# Shaping a minibinder for D-aminoacyl-tRNA deacylase

A single phenylalanine stands out on this patch of D-aminoacyl-tRNA deacylase. It sits in a loop, the only phenyl ring in a site that mixes charged, polar and aliphatic side chains. Our partner for this surface is a 92-residue minibinder.

Here is the target: MRAVVQRVLHGKVTVENTIVGEITQGLVVLVGVSIDDTIEDVNYIADKIANLRIFDDNGGKMNFSILDVSGEILLVSQFTLLGDARKGRRPNYMNAAKPNDALHLFNKLCEKLKDMGLSVKTGKFGAMMQVSLINDGPVTILLDSKKTF

And here is the starting binder: GKGKKKKFVVVELKVGTLPSRLRFRVEDGMTDEQLIEWIVKRIKKIVKAAKLLKKKKQKVKIKAYAENLPDADKLIAKLEKELKEMVKEVLQ

Predicted starting complex, target first:
Amino acid sequence: MRAVVQRVLHGKVTVENTIVGEITQGLVVLVGVSIDDTIEDVNYIADKIANLRIFDDNGGKMNFSILDVSGEILLVSQFTLLGDARKGRRPNYMNAAKPNDALHLFNKLCEKLKDMGLSVKTGKFGAMMQVSLINDGPVTILLDSKKTF
Amino acid sequence: GKGKKKKFVVVELKVGTLPSRLRFRVEDGMTDEQLIEWIVKRIKKIVKAAKLLKKKKQKVKIKAYAENLPDADKLIAKLEKELKEMVKEVLQ
């Protein structure tokens, strides 16, 4: 399971001119589910999202997690994170989970983060989405439960 | 340490219809002035971001309170005053 974690001052997902998710301070997290993912991959990504120390303390040092600052998560399904662009100009998506499997594990990730006490908002799975955000820093962290990076 | 309740100042911020709640941990030895400066600076970034994203002027409502911090009434009153003044200045 892959994730792109961006620290934000604001994040928003729009589908057909309707806002389906919007946050102020927190994280916009893009998530791609792999064909071989299990609940263990969900637990790894959830733990990292919740506990990464990427929010500033009063001294300007990144010592706080999203739990510490009571920030919100805008969680967005994005299978193209599994795109392999190493060969040719057209990315290969063979490692991306099929839609039903991806939805199941995406929902498990959402449930896990909520169970940890986080406020989680989502886009609309499978929809064409417009994602807008203000990255705060910038701060962007790439996560891979398969540890390929 | 261990078993000691962490002290916070909490800011509830409503930008238009979007609520948010921010917690600021109070460390030992931190002055009220340091804490207010930190909180005002952080909220100012969020209010500026909201101004840039919206074509219409947004209403911003602010409320602050303390968690596990005794005798905070003067601190909270001063913080709310400075936050409200900062919001007016940013949204002009």

Every structure and outcome we discuss is a computed prediction, untested at the bench. All mutations are in the binder, and each trial is compared with the running best. At first that is the starting design, which has no reliable predicted placement on the target.

## The second strand, first helix and nearby loops

Trial 1 pairs p.Leu22Phe, in the second strand, with p.Lys45Phe, in the first helix, and the modelled interface deteriorates. The binder's placement is uncertain both before and after these aromatic rings arrive, so we have no contacts to explain why. We keep the starting design.

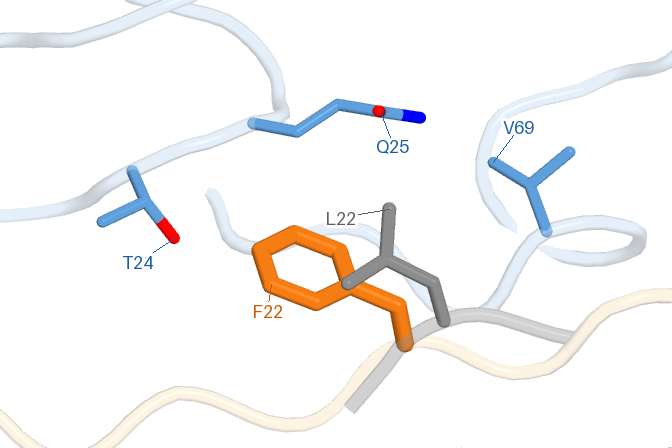
The p.Leu22Phe mutation beside target Thr24, Gln25 and Val69, with the old side chain gray, the new one orange and target residues blue, as throughout the close-ups. Throughout, dashed lines are the polar contacts of just the one model drawn; only those that persist from model to model count as bonds in the text.

Trial 2 changes two loop residues, with p.Glu27Gln and p.Lys54His. The modelled interface improves greatly, and the binder now settles into a definite position. Its His54 hydrogen-bonds to target Glu22, while its Gln27 just grazes target Asp57, Asn58 and Phe64. Removing a negative charge near Asp57 may help, as may the histidine's bond, but we cannot divide the credit. Both mutations enter the running best.

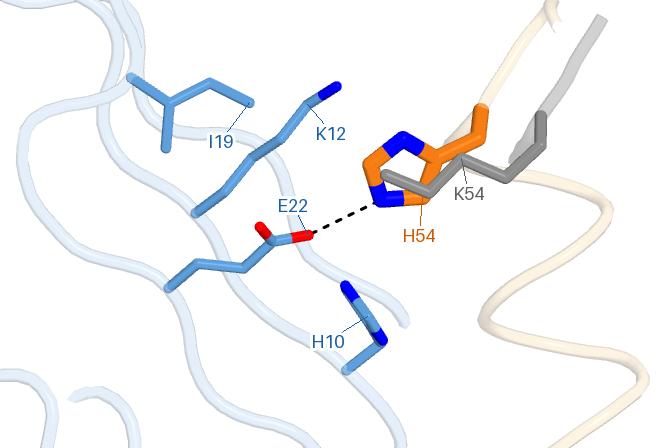
The p.Lys54His mutation with target His10, Lys12, Ile19 and Glu22.

## The helix face and the strand alongside it

With p.Arg42Glu and p.Leu53Lys, both in the first helix, trial 3 sees the modelled interface deteriorate. Binder Arg42 had a hydrogen bond to target Gln25 and a salt bridge with Asp136; the glutamate instead puts negative charge near target Asp56. Binder Leu53 lay against target His10, Ser132, Leu133 and Ile134, with a backbone hydrogen bond to Lys12, whereas lysine finds no lasting contact. The whole binder shifts, and either mutation could be responsible. Neither is kept.

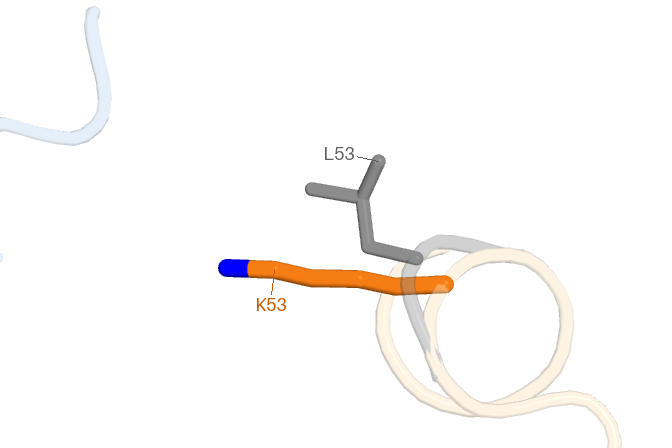
The p.Leu53Lys mutation, with the old binder laid onto the new pose and no target residue near enough to draw.

Trial 4 combines p.Arg42Glu with p.Leu18Val in the second strand, and the modelled interface deteriorates sharply. Binder Leu18 had rested against target Glu22 and Ile23. With that side chain shortened and the arginine's charge reversed, the binder can no longer be placed reliably. We discard the pair.

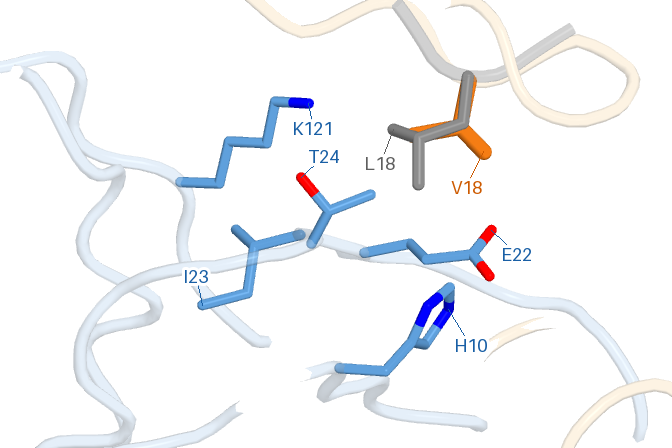
The p.Leu18Val mutation with target His10, Glu22, Ile23, Thr24 and Lys121.

For trial 5 the mutations are p.Gln27Tyr and p.Leu53Ala, and the modelled interface is essentially unchanged. The tyrosine leans on target Phe64, which glutamine only brushed. The alanine keeps target His10 and the backbone bond to Lys12 but gives up Ser132, Leu133 and Ile134. Binder Leu52 takes over from Ala49 against target Ile134. Gains may offset losses here, and the running best stands.

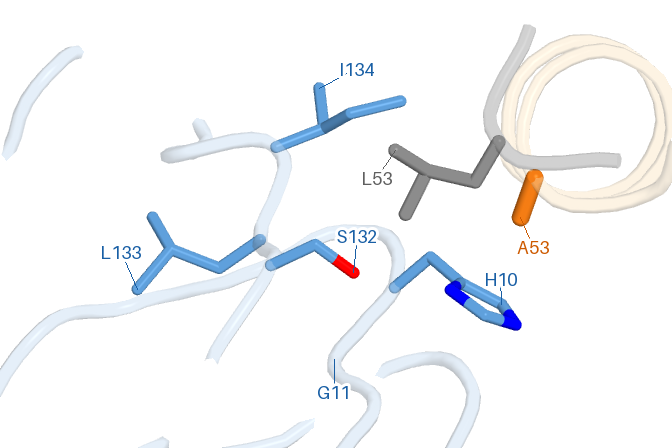
The p.Leu53Ala mutation with target His10, Ser132, Leu133 and Ile134.

In trial 6, p.Leu18Lys and p.Arg25Tyr both alter the second strand, and the modelled interface deteriorates. Lysine might seem a natural partner for target Glu22, yet it hardly reaches that residue and loses the leucine's contact with Ile23. Tyrosine meets target Phe64, as the arginine did, but binder Trp38 loses its own contact with that ring. We carry neither forward.

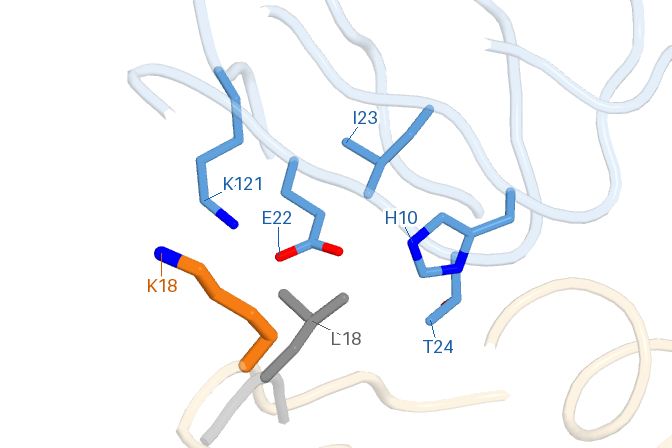
The p.Leu18Lys mutation with target Glu22, Ile23 and Thr24.

Trial 7 couples p.Arg25Tyr with p.Ala49Ser in the first helix. Here the modelled interface deteriorates markedly. Binder Ala49 sat against target Leu9 and Ile134; serine retains only Leu9, and its hydroxyl is plausibly a poor match for such greasy neighbours. Once more the tyrosine touches target Phe64 while binder Trp38 comes away, which suggests that the two compete for the ring. Both mutations are dropped.

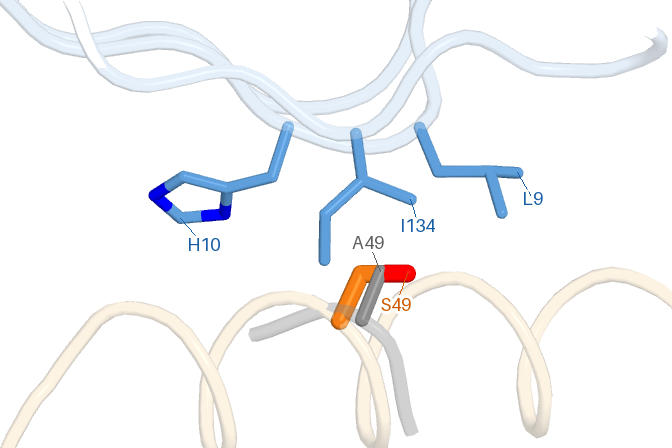
The p.Ala49Ser mutation with target Leu9, His10 and Ile134.

Two helix positions become leucine in trial 8, through p.Arg42Leu and p.Lys45Leu, and the modelled interface deteriorates severely. Binder Lys45 had lain against target Leu9, a role leucine might be expected to fill. But leucine at binder position 42 cannot reproduce the arginine's bonds to target Gln25 and Asp136. No dependable placement remains, and we set the pair aside.

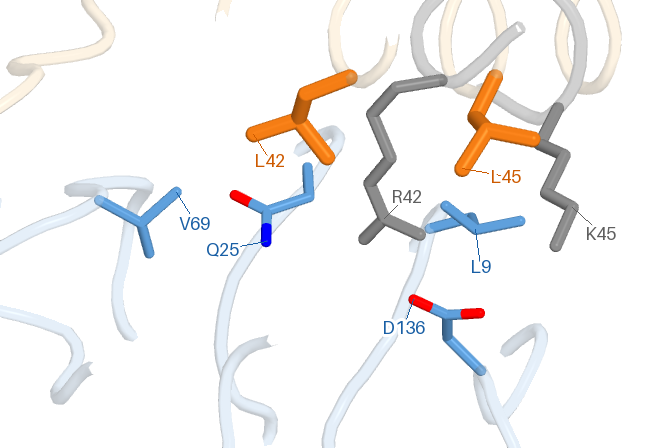
The p.Arg42Leu and p.Lys45Leu mutations with target Leu9, Gln25, Val69 and Asp136.

Trial 9 makes p.Arg42Gly alone, and the modelled interface deteriorates. Glycine only skims target Gln25, and both the hydrogen bond and the salt bridge with Asp136 disappear. Elsewhere, binder Arg25 moves from target Phe64 to Asp68, while contacts with target Ile23 and Ile134 lapse. Taken with the glutamate and leucine trials, this suggests that the arginine's polar bonds help anchor the helix, although glycine may also loosen the helix itself. Arg42 stays.

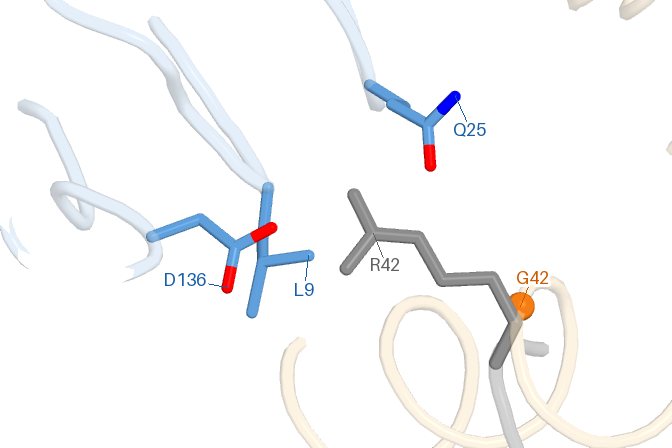
The p.Arg42Gly mutation with target Leu9, Gln25 and Asp136.

With p.Ala50Glu, further along the helix, the modelled interface deteriorates steeply in trial 10. The alanine was only just in touch with target His10, and glutamate makes a hydrogen bond to it. Binder Lys45 also gains a salt bridge with target Asp136. However, binder Leu18 loses target Ile23, binder Ala49 loses target Ile134, and binder Leu53 loses its backbone bond to target Lys12. The larger, charged side chain seems to buy its bond at the expense of the surrounding fit, so we keep alanine.

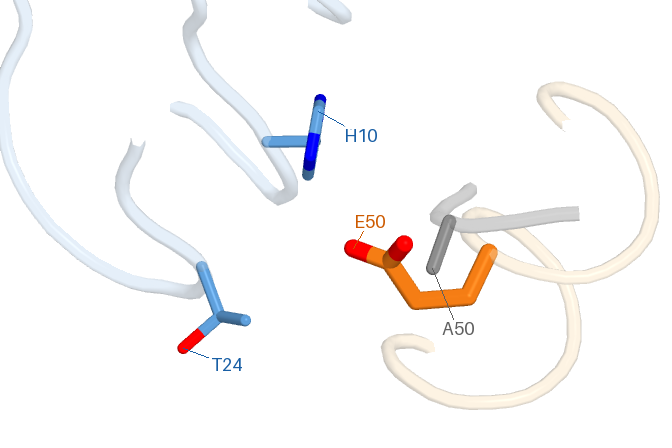
The p.Ala50Glu mutation with target His10 and Thr24.

Trial 11 makes p.Leu53Met in the same helix, and the modelled interface improves substantially. Methionine preserves the leucine's contacts with target His10, Ser132, Leu133 and Ile134, keeps the backbone bond, and now also nestles against target Lys12. Its longer, flexible, nonpolar chain probably follows this strand surface more closely. Binder Leu52 joins in at target Ile134, and binder Arg21 and Arg23 gain contacts with target Ser70 and Val69, respectively. Met53 becomes part of the running best.

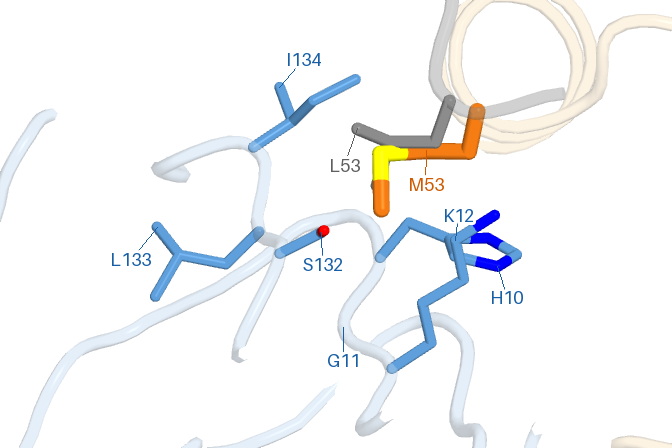
The p.Leu53Met mutation with target His10, Lys12, Ser132, Leu133 and Ile134.

## Around the target's Phe64 and Val69

Trial 12 introduces p.Lys6Glu and p.Gln27Lys, both in loops, and the modelled interface deteriorates badly. Binder position 6 has no persistent target contact with either side chain. The new Lys27 forms a salt bridge with target Asp57, and binder Arg25 gains one with target Asp68, while binder Met53 slips off target Leu133. These contacts do not readily explain so large a decline, and neither mutation is retained.

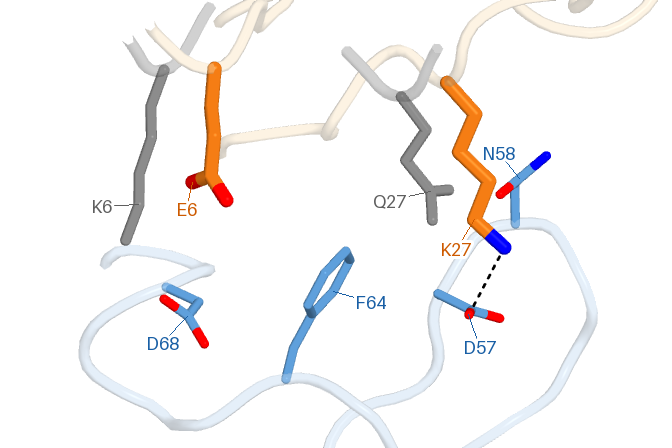
The p.Gln27Lys and p.Lys6Glu mutations with target Asp57, Asn58, Phe64 and Asp68.

In trial 13 we have p.Phe8Val in the first strand and p.Arg23Leu in the second, and the modelled interface holds about level. Valine gives up the phenylalanine's faint contact with target Asp68. Leucine, like arginine, lies against target Val69 and Ser70 and keeps the backbone-to-backbone hydrogen bond with Val69. Such a bond needs no particular side chain, which may explain the tolerance. The running best is unchanged.

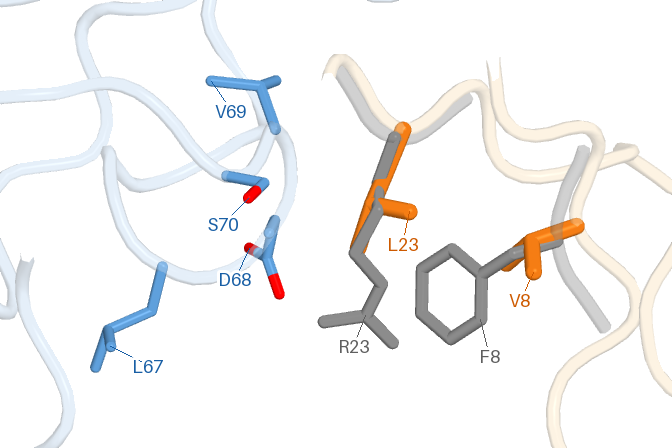
The p.Arg23Leu and p.Phe8Val mutations with target Leu67, Asp68, Val69 and Ser70.

Trial 14 makes p.Arg25Leu by itself, and the modelled interface deteriorates heavily. Leucine still meets target Phe64, but the binder shifts. Its Lys6 and Phe8 pick up contacts around target Leu67, Val69 and Ser70, while its Leu18 and Ser20 let go of target Glu22 and Thr24. A nonpolar contact with Phe64 is apparently not enough to hold the strand in place. We reject the leucine.

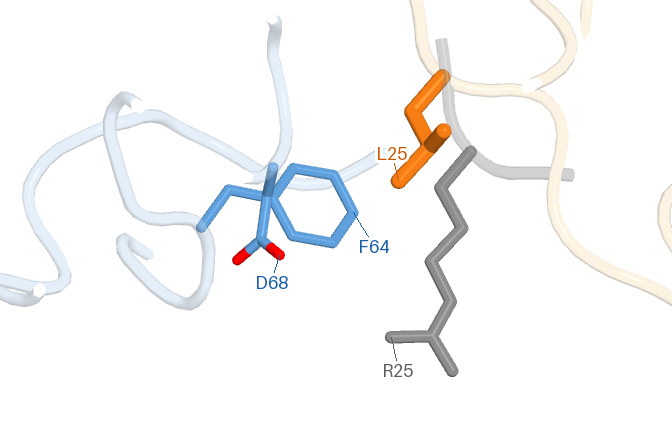
The p.Arg25Leu mutation with target Phe64 and Asp68.

Trial 15 joins p.Leu22His and p.Arg25Pro in the second strand, and the modelled interface improves. Histidine keeps the leucine's contact with target Gln25 and adds a hydrogen bond, which suits that polar amide. Proline sits against target Phe64, and its compact, rigid ring may fit where tyrosine and leucine disturb the surroundings. Binder Met53 loses target Leu133. We cannot tell which mutation drives the gain, and both enter the running best.

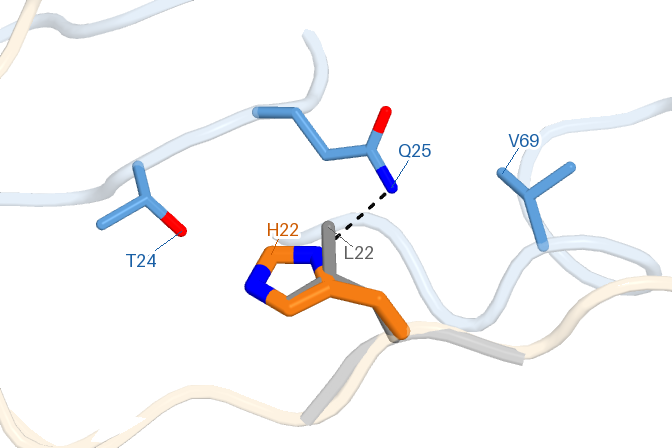
The p.Leu22His mutation with target Thr24, Gln25 and Val69.

After p.Arg23Asn and p.Gln27Val, in trial 16, the modelled interface stays much the same. Asparagine preserves the backbone pairing with target Val69 and the contacts with Val69 and Ser70. Valine at binder position 27 makes no regular target contact, but the glutamine's were marginal anyway. We leave both out.

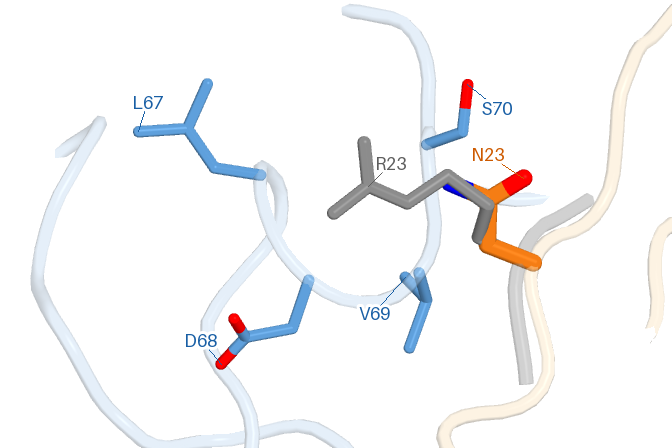
The p.Arg23Asn mutation with target Leu67, Asp68, Val69 and Ser70.

## The interface as a whole

The overall best is the design from trial 15, carrying p.Leu22His, p.Arg25Pro, p.Glu27Gln, p.Leu53Met and p.Lys54His. Its modelled interface is greatly improved over the start and is predicted with confidence.

Its sequence is: GKGKKKKFVVVELKVGTLPSRHRFPVQDGMTDEQLIEWIVKRIKKIVKAAKLMHKKKQKVKIKAYAENLPDADKLIAKLEKELKEMVKEVLQ

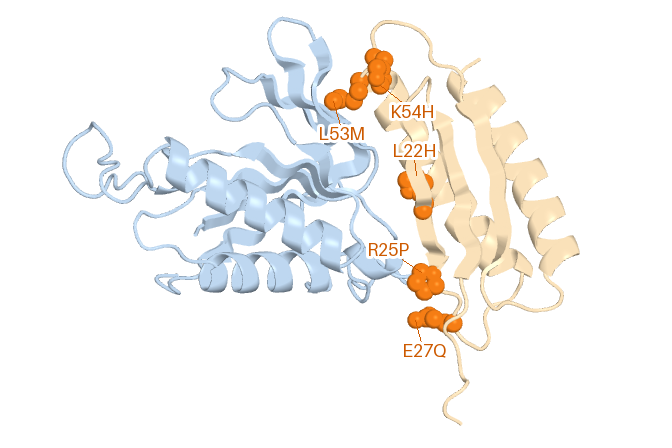
The whole final complex, with the target pale blue, the binder pale orange and side chains that differ from the start as orange spheres.

So what does this target want? Along the binder's helix, the predictions favor arginine at 42, bonding to target Gln25 and Asp136, and methionine at 53, spread across target His10, Lys12, Ser132 and Ile134. They favor small alanines at 49 and 50, with Lys45 against target Leu9 and Ile46 against target Thr24 and Gln25. Just beyond the helix, binder His54 supplies a hydrogen bond to target Glu22.

Along the binder's strand, they favor leucine at 18 beside target Glu22, and hydrogen-bonding side chains at 20, 21 and 22 for target Thr24, Ser70 and Gln25. Position 23 offers its backbone to target Val69 and accepts varied side chains. Target Phe64 is met by binder Trp38 and by proline at 25, a choice tested only together with His22. Neutral residues appear acceptable at binder position 27.

The predictions argue against replacing the binder's Arg42, putting glutamate at 50 or placing leucine at 25. Less certainly, because the mutations came in pairs, they disfavor tyrosine at 25, serine at 49, valine at 18 and lysine at 18, 27 or 53. Above all, they favor new bonds that leave the neighbouring fit intact.